Interviewer: What surface does this nanobody cover on its target, a DUF3574 domain-containing protein from Sphingomonas?

The target sequence is: MQPRWLVELFLPTTSNEGAPFAREMFDRVRHELLQAFGGVTLFSRSPAEGLWAEGRGDGTARDRMITAEVVVDDVDRDWWARYRRDLEARFSQEEILIRCYRIWTL

The starting nanobody is: DVQLVESGGGLVQPGGSLRLSCAASGFDDDFGTMGWFRQAPGKEREFIGAIYIGLELTYYADSEQGRFTISRDNSKNTLYLQMNSLRPEDTAVYYCAKAEGGGGLSTDESDWDYWGQGTLVTVSS

Predicted structure:
């Protein structure tokens, strides 16, 4: 077994003005991360999807985020800083959250 | 001042190869994307592909069929277009372009902030 890193990034699905981003924008992130790291998983995280709460999930659906996850042997901090800067410009955000943590693949 | 200067165009026979260069100067920030467009006589300017500065990520137009390769020399701030298996329909003026971050992967030329003067490639017997 070898130690590796899980990198997660969180992308908004709507602009600050409430308009949905085109699917192409997320397809492009997927292709970029595939090209860079050979694998990526994108999935929606929403209160309704991640929390199957009875009857009280309505009214919060606009805060959906797309999560991208990659597993890497090393975290190139300069690469991720540059990529985050581009994503912030692309999605018109002051800050895009990217985090990583150590994992052990069995 | 910001400048993009293309070079390497010329006359080449069908089946031949050519490498175009685009020297970038005057940019304070090594950030964003650089790309290649071309304009054949009587046609609109069409996107070929782009590369993200510093990330080594590339993107090519859907119509591109693997004959062209984009690369960048970080030490010289120079973008390249390697063209192989050239055909007469590749005859065009080839333009280098640069976009500030977030805007450079569009096939829409209006999303690109800086343009070179173009270099002519003629593919003919």

Designer: It covers two helical stretches. One presents target residues R28, E32 and Q35, and the other presents the aromatic W79 and Y83 among the charged R82, R85, D86 and R90. Numbering is sequential along each chain and follows no antibody scheme. All structures and effects here come from computation, with nothing measured by experiment.

Interviewer: Each candidate is compared with the parent, the best design so far. What does the binder substitution E56S do?

Designer: E56, in CDR2, only grazes target Q35. Serine is predicted to be strongly deleterious, leaving no reliable binding pose. That faint contact doesn't explain the loss.

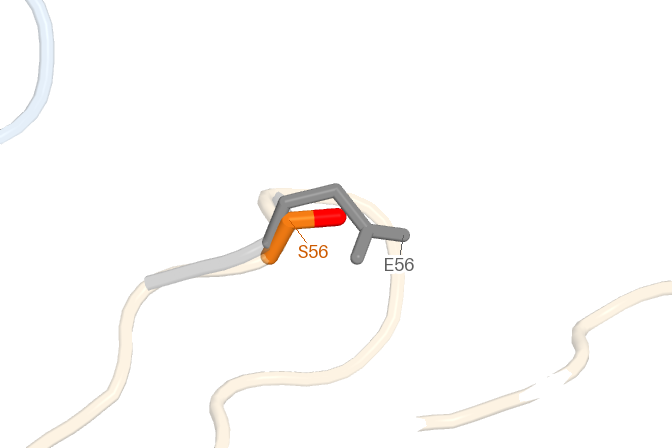
E56S overlaid on the parent's pose, with the old side chain gray and the new one orange; target residues, blue in other close-ups, are too distant to appear. The close-ups each come from a single predicted structure, whose polar contacts are dashed; the text counts only contacts that most of the models share.

Interviewer: What about F31D in CDR1?

Designer: F31 rests against target R85 and D86. Aspartate is predicted to be highly deleterious, and no dependable complex emerges. It probably sacrifices the ring's packing surface while bringing negative charge near D86.

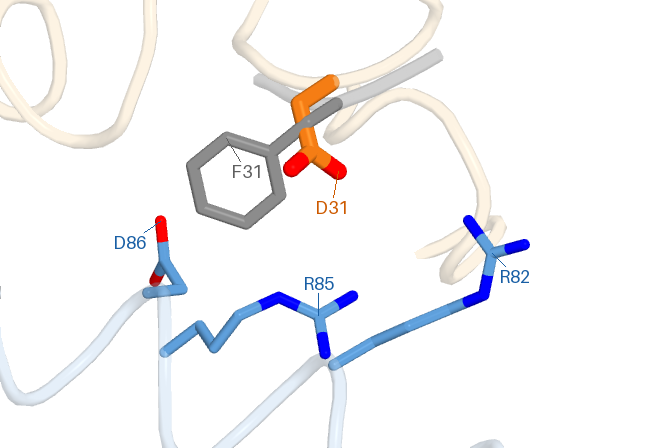
F31D with target R82, R85 and D86.

Interviewer: And Y52V in CDR2?

Designer: Y52 hydrogen-bonds to target E32 and R90 and also lies against E32. A strongly deleterious effect is predicted, with the binder's placement uncertain. Valine cannot make those bonds and may be too short to compensate through packing.

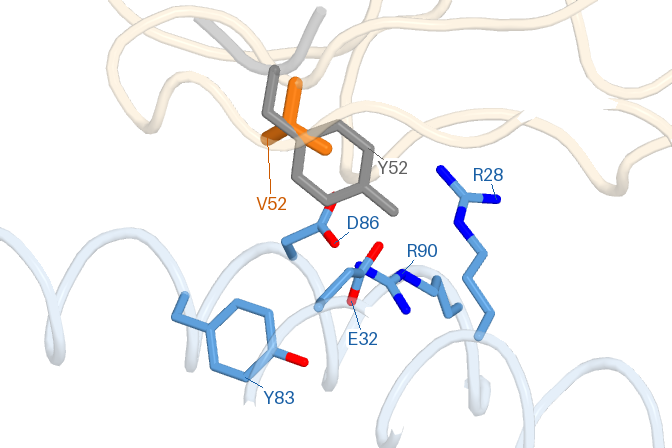
Y52V with target R28, E32, Y83, D86 and R90.

Interviewer: How does Y59W fare?

Designer: Y59, also in CDR2, leans on target R28. Tryptophan is predicted to be severely deleterious, giving no trustworthy pose. Its larger ring system may not fit beside the arginine.

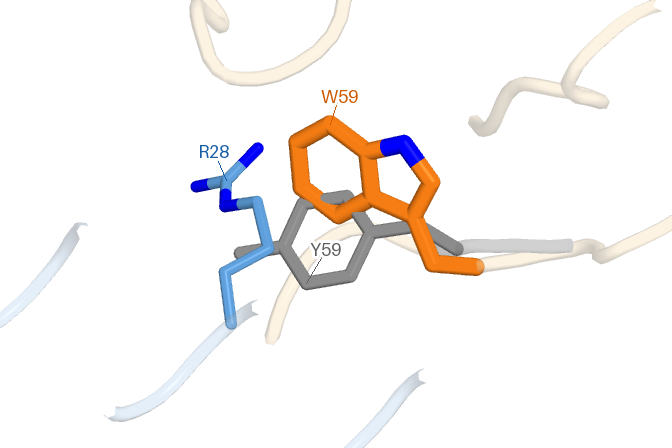
Y59W overlaid on the parent's pose, beside target R28.

Interviewer: What happens with L55D?

Designer: This CDR2 leucine nestles against target W79, R82 and Y83, and its backbone hydrogen-bonds to W79. The candidate is predicted to be strongly deleterious and cannot be placed reliably. Burying a carboxylate against aromatic rings probably costs too much lost hydration.

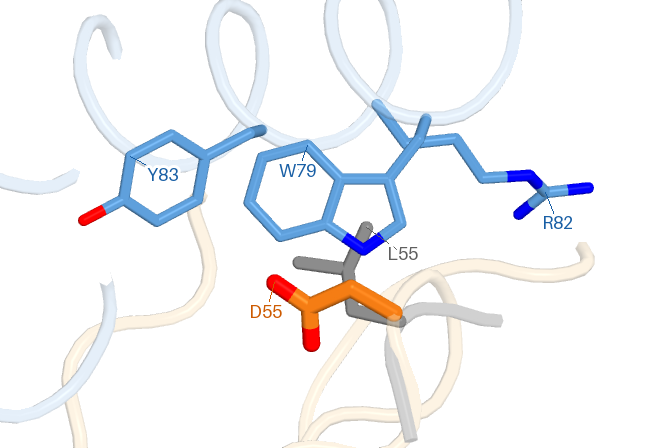
L55D overlaid on the parent's pose, with target W79, R82 and Y83.

Interviewer: What about Y52M?

Designer: It replaces the tyrosine that bonds to target E32 and R90. Methionine is predicted to be beneficial, and this candidate becomes the parent. M52 gives up the hydrogen bonds but packs against target E32, Y83 and D86. A long, flexible side chain seems able to settle between the helices where valine falls short.

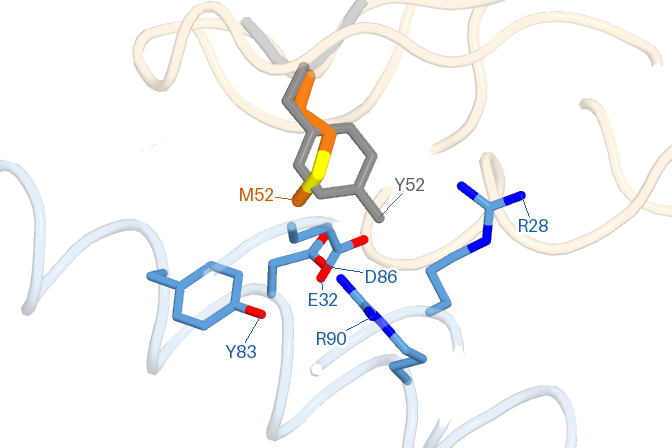
Y52M with target R28, E32, Y83, D86 and R90.

Interviewer: With M52 in place, what does F31Q do?

Designer: It removes the ring lying on target R85 and D86. Glutamine is predicted to be deleterious, so F31 stays. Q31 makes no lasting target contact, and the binder also loses the D29 salt bridge to R85 and the G102 backbone hydrogen bond to D86. The ring may therefore steady the contacts around it.

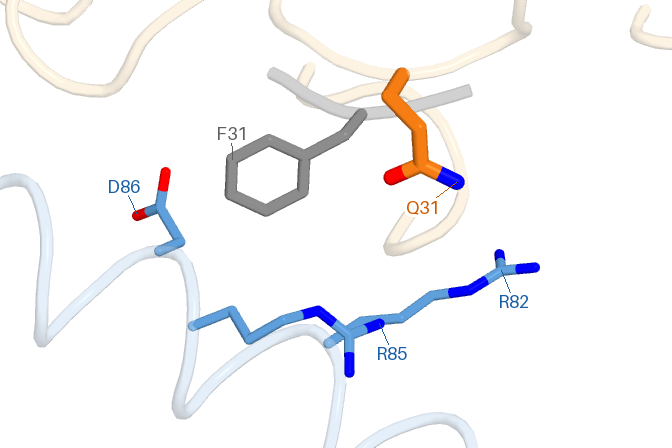
F31Q with target R82, R85 and D86.

Interviewer: And G102R in CDR3?

Designer: G102 makes that backbone bond to target D86. Arginine is predicted to be highly deleterious, with no credible pose. Although its charge complements D86, such a close backbone approach may leave no room for a large side chain.

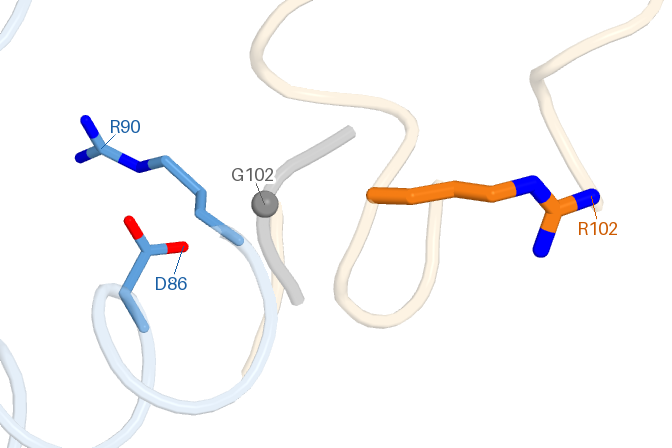
G102R with target D86 and R90.

Interviewer: How does G54P compare with the parent?

Designer: G54, in CDR2, lightly brushes target W79 and R82. The substitution is predicted to be strongly deleterious, leaving the complex unresolved. Glycine allows backbone angles that other residues disfavor, and this loop may depend on them.

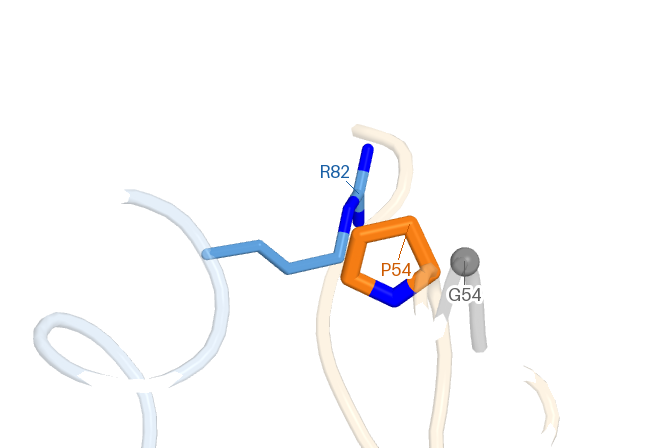
G54P overlaid on the parent's pose, beside target R82.

Interviewer: What about M52F?

Designer: M52 sits against target E32, Y83 and D86. Phenylalanine is predicted to be severely deleterious, and no reliable pose remains. It has neither methionine's flexibility nor tyrosine's hydroxyl, which suggests that hydrophobic bulk alone is insufficient in this partly charged site.

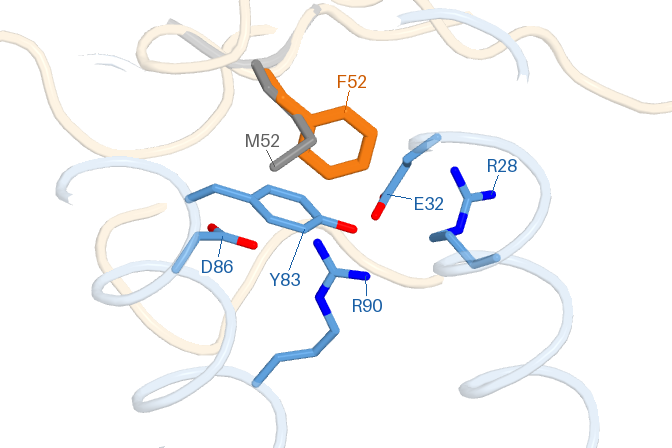
M52F overlaid on the parent's pose, with target R28, E32, Y83, D86 and R90.

Interviewer: What does D30Y do in CDR1?

Designer: D30 hydrogen-bonds to target R82 through its backbone. The prediction is strongly deleterious, with no convincing placement. Tyrosine could in principle keep a backbone bond, so the cause may be altered loop shape or lost negative charge near the arginine.

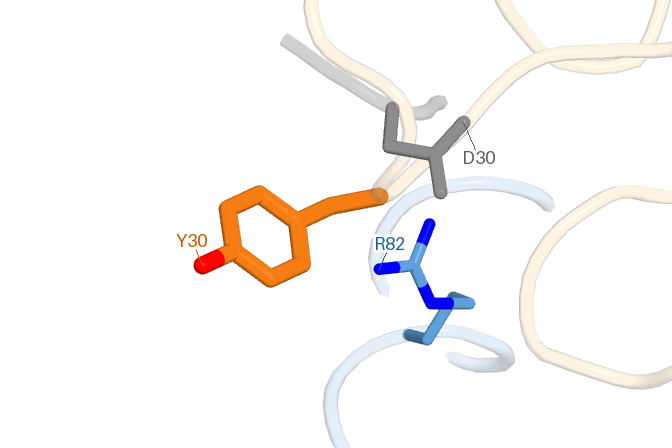
D30Y overlaid on the parent's pose, beside target R82.

Interviewer: And G54W?

Designer: The glycine has only glancing contact with target W79 and R82. Tryptophan is predicted to be highly deleterious, yielding no dependable complex. It could crowd the helix as well as strain the loop.

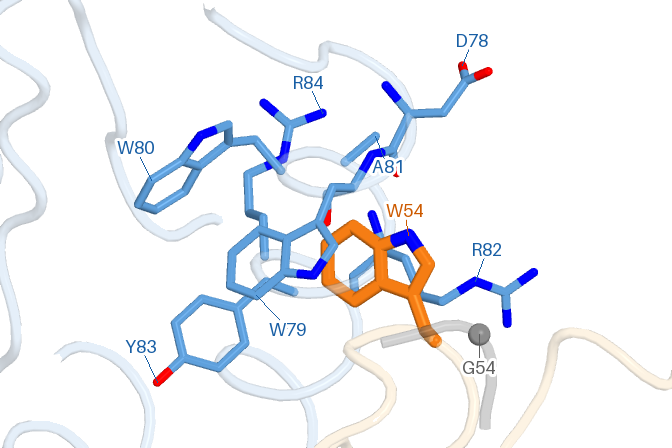
G54W overlaid on the parent's pose, with target residues D78 through R84.

Interviewer: How does E56H fare?

Designer: E56 scarcely reaches target Q35. Histidine, like serine, is predicted to be strongly deleterious, with the pose uncertain. Both remove a negative charge that may matter indirectly, but the contacts offer no explanation.

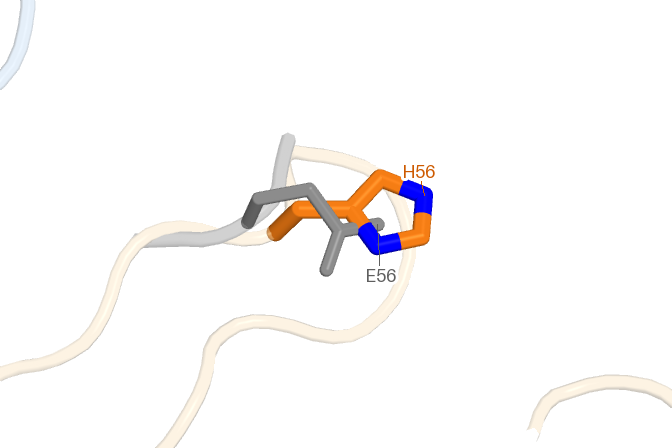
E56H, with no target residue near enough to be drawn.

Interviewer: What happens with F31K?

Designer: F31 covers target R85 and D86. A severely deleterious effect is predicted, without a trustworthy pose. Acidic, neutral polar and basic replacements all lose ground here, pointing to the missing ring as the likely common cause.

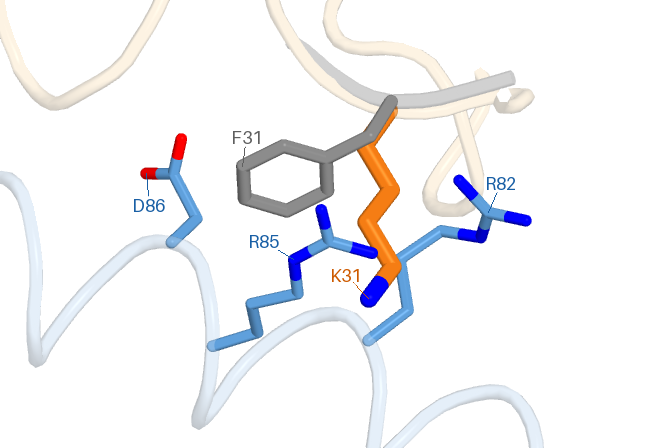
F31K overlaid on the parent's pose, with target R82, R85 and D86.

Interviewer: What about G54D?

Designer: G54 just skims target W79 and R82. Aspartate is predicted to be strongly deleterious, and the binder finds no reliable position. Any attraction to R82 apparently cannot make up for losing glycine.

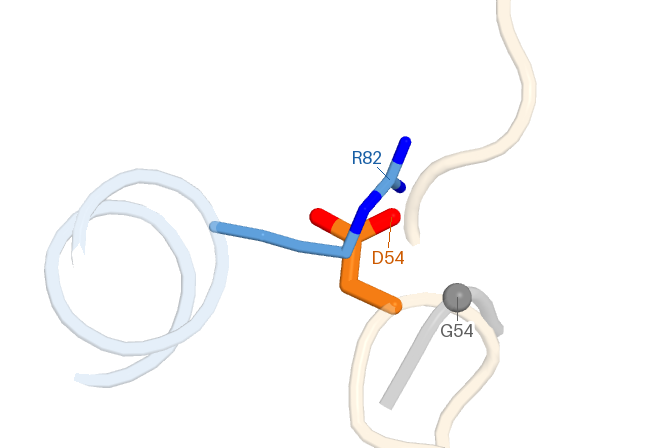
G54D overlaid on the parent's pose, beside target R82.

Interviewer: And D29F?

Designer: D29, in CDR1, forms a salt bridge with target R85. This candidate is predicted to be highly deleterious and lacks a credible pose. Losing the charge pair is a plausible cause, as is fitting a bulky hydrophobic ring into an acidic loop.

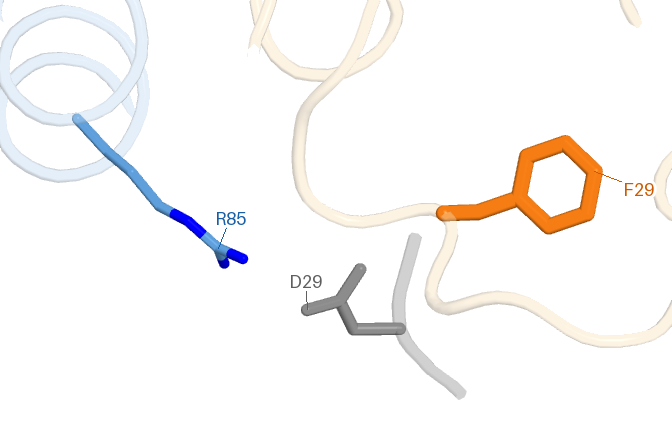
D29F overlaid on the parent's pose, beside target R85.

Interviewer: What does I53P do?

Designer: I53, in CDR2, makes marginal contact with target R82. Proline is predicted to be severely deleterious, leaving no well-defined complex. It restricts the backbone and removes an amide hydrogen, which may distort the loop carrying binder residues M52 and L55.

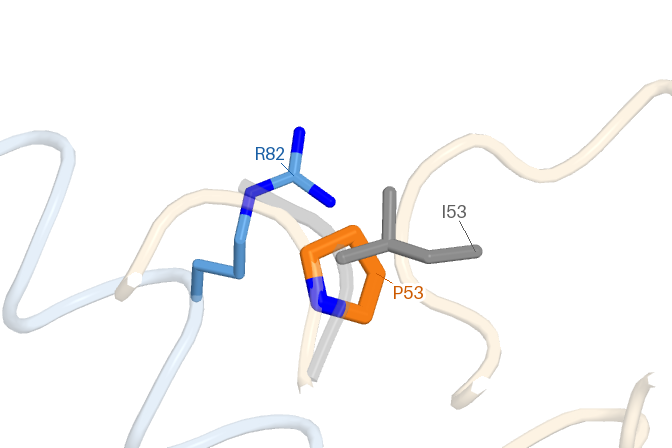
I53P overlaid on the parent's pose, beside target R82.

Interviewer: How about G54I?

Designer: Again, the glycine hardly meets target W79 and R82. The effect is predicted to be strongly deleterious, with no dependable pose. Proline, tryptophan, aspartate and isoleucine differ widely in chemistry, so their shared outcome suggests a need for glycine's small size or backbone freedom.

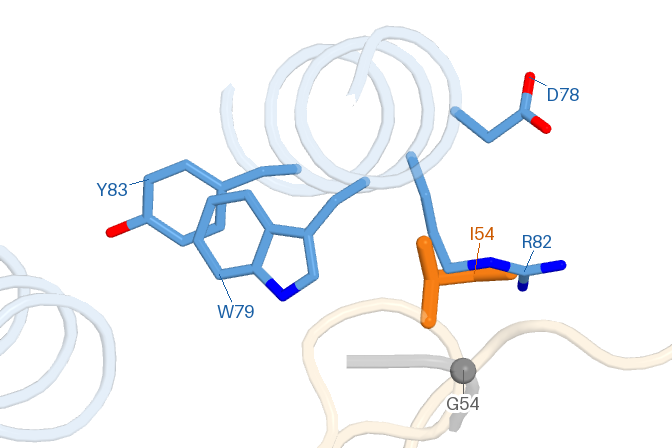
G54I overlaid on the parent's pose, with target D78, W79, R82 and Y83.

Interviewer: What happens with L105D?

Designer: In the parent, this CDR3 leucine lies against target M25, R28 and R90. Aspartate is predicted to be strongly beneficial and is carried forward. D105 sits instead against target A22 and E24, despite sharing E24's negative charge.

Elsewhere, binder F31 gains packing with target A89, binder T33 hydrogen-bonds to target R28, and binder Y59 reaches target E24. The backbone bonds from binder L55 to W79 and from binder G102 to D86 disappear, as does the contact of binder L57 with target A36. The aspartate's own contacts don't explain the gain, which may come from the whole interface settling differently.

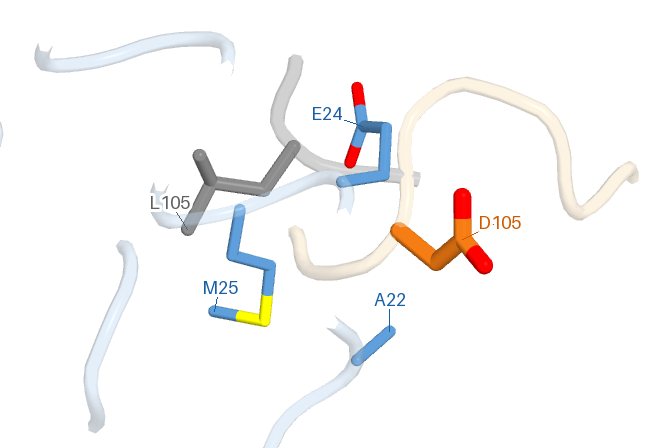
L105D with the parent overlaid on the new pose, showing target A22, E24 and M25.

Interviewer: Which design comes out best overall?

Designer: Y52M+L105D. Relative to the start, the pair is predicted to be strongly beneficial, and the interface is modelled with confidence.

Its sequence is: DVQLVESGGGLVQPGGSLRLSCAASGFDDDFGTMGWFRQAPGKEREFIGAIMIGLELTYYADSEQGRFTISRDNSKNTLYLQMNSLRPEDTAVYYCAKAEGGGGDSTDESDWDYWGQGTLVTVSS

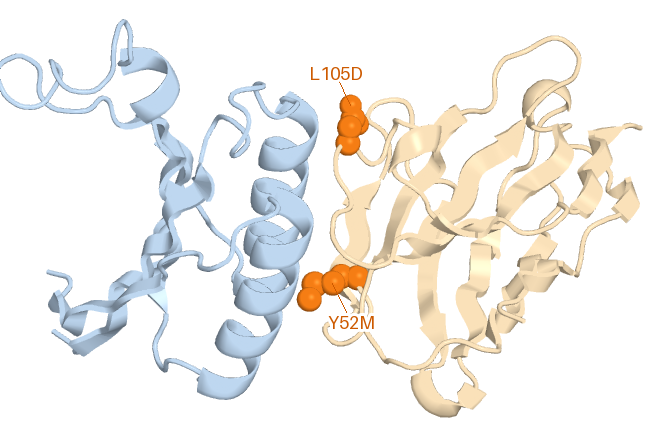
The whole final complex, with the target pale blue, the binder pale orange and the side chains from Y52M+L105D as orange spheres.

Interviewer: What does this target want from a binder?

Designer: The predictions favor a hydrophobic center supplied by CDR2. Flexible M52 fits against target R82, Y83 and D86, while L55 and L57 cover target W79 and Y83. Aromatic binder residues flank them, with F31 on target R85, D86 and A89, and Y59 on target E24, R28 and H31.

Small hydroxyl-bearing binder residues add hydrogen bonds: T33 to R28, T58 to Q35 and S106 to E24. No substitution tests those three or L57. In CDR3, the predictions favor glycine at 102, whose backbone now bonds to that of target A89, and aspartate over leucine at 105.

On the binder, they argue against polar or charged replacements for F31, an acid at 55, valine or phenylalanine at 52, tryptophan at 59 and arginine at 102. They also favor keeping D29, D30, I53, G54 and E56, since even residues outside the main final contacts may shape the loops or supply useful charge.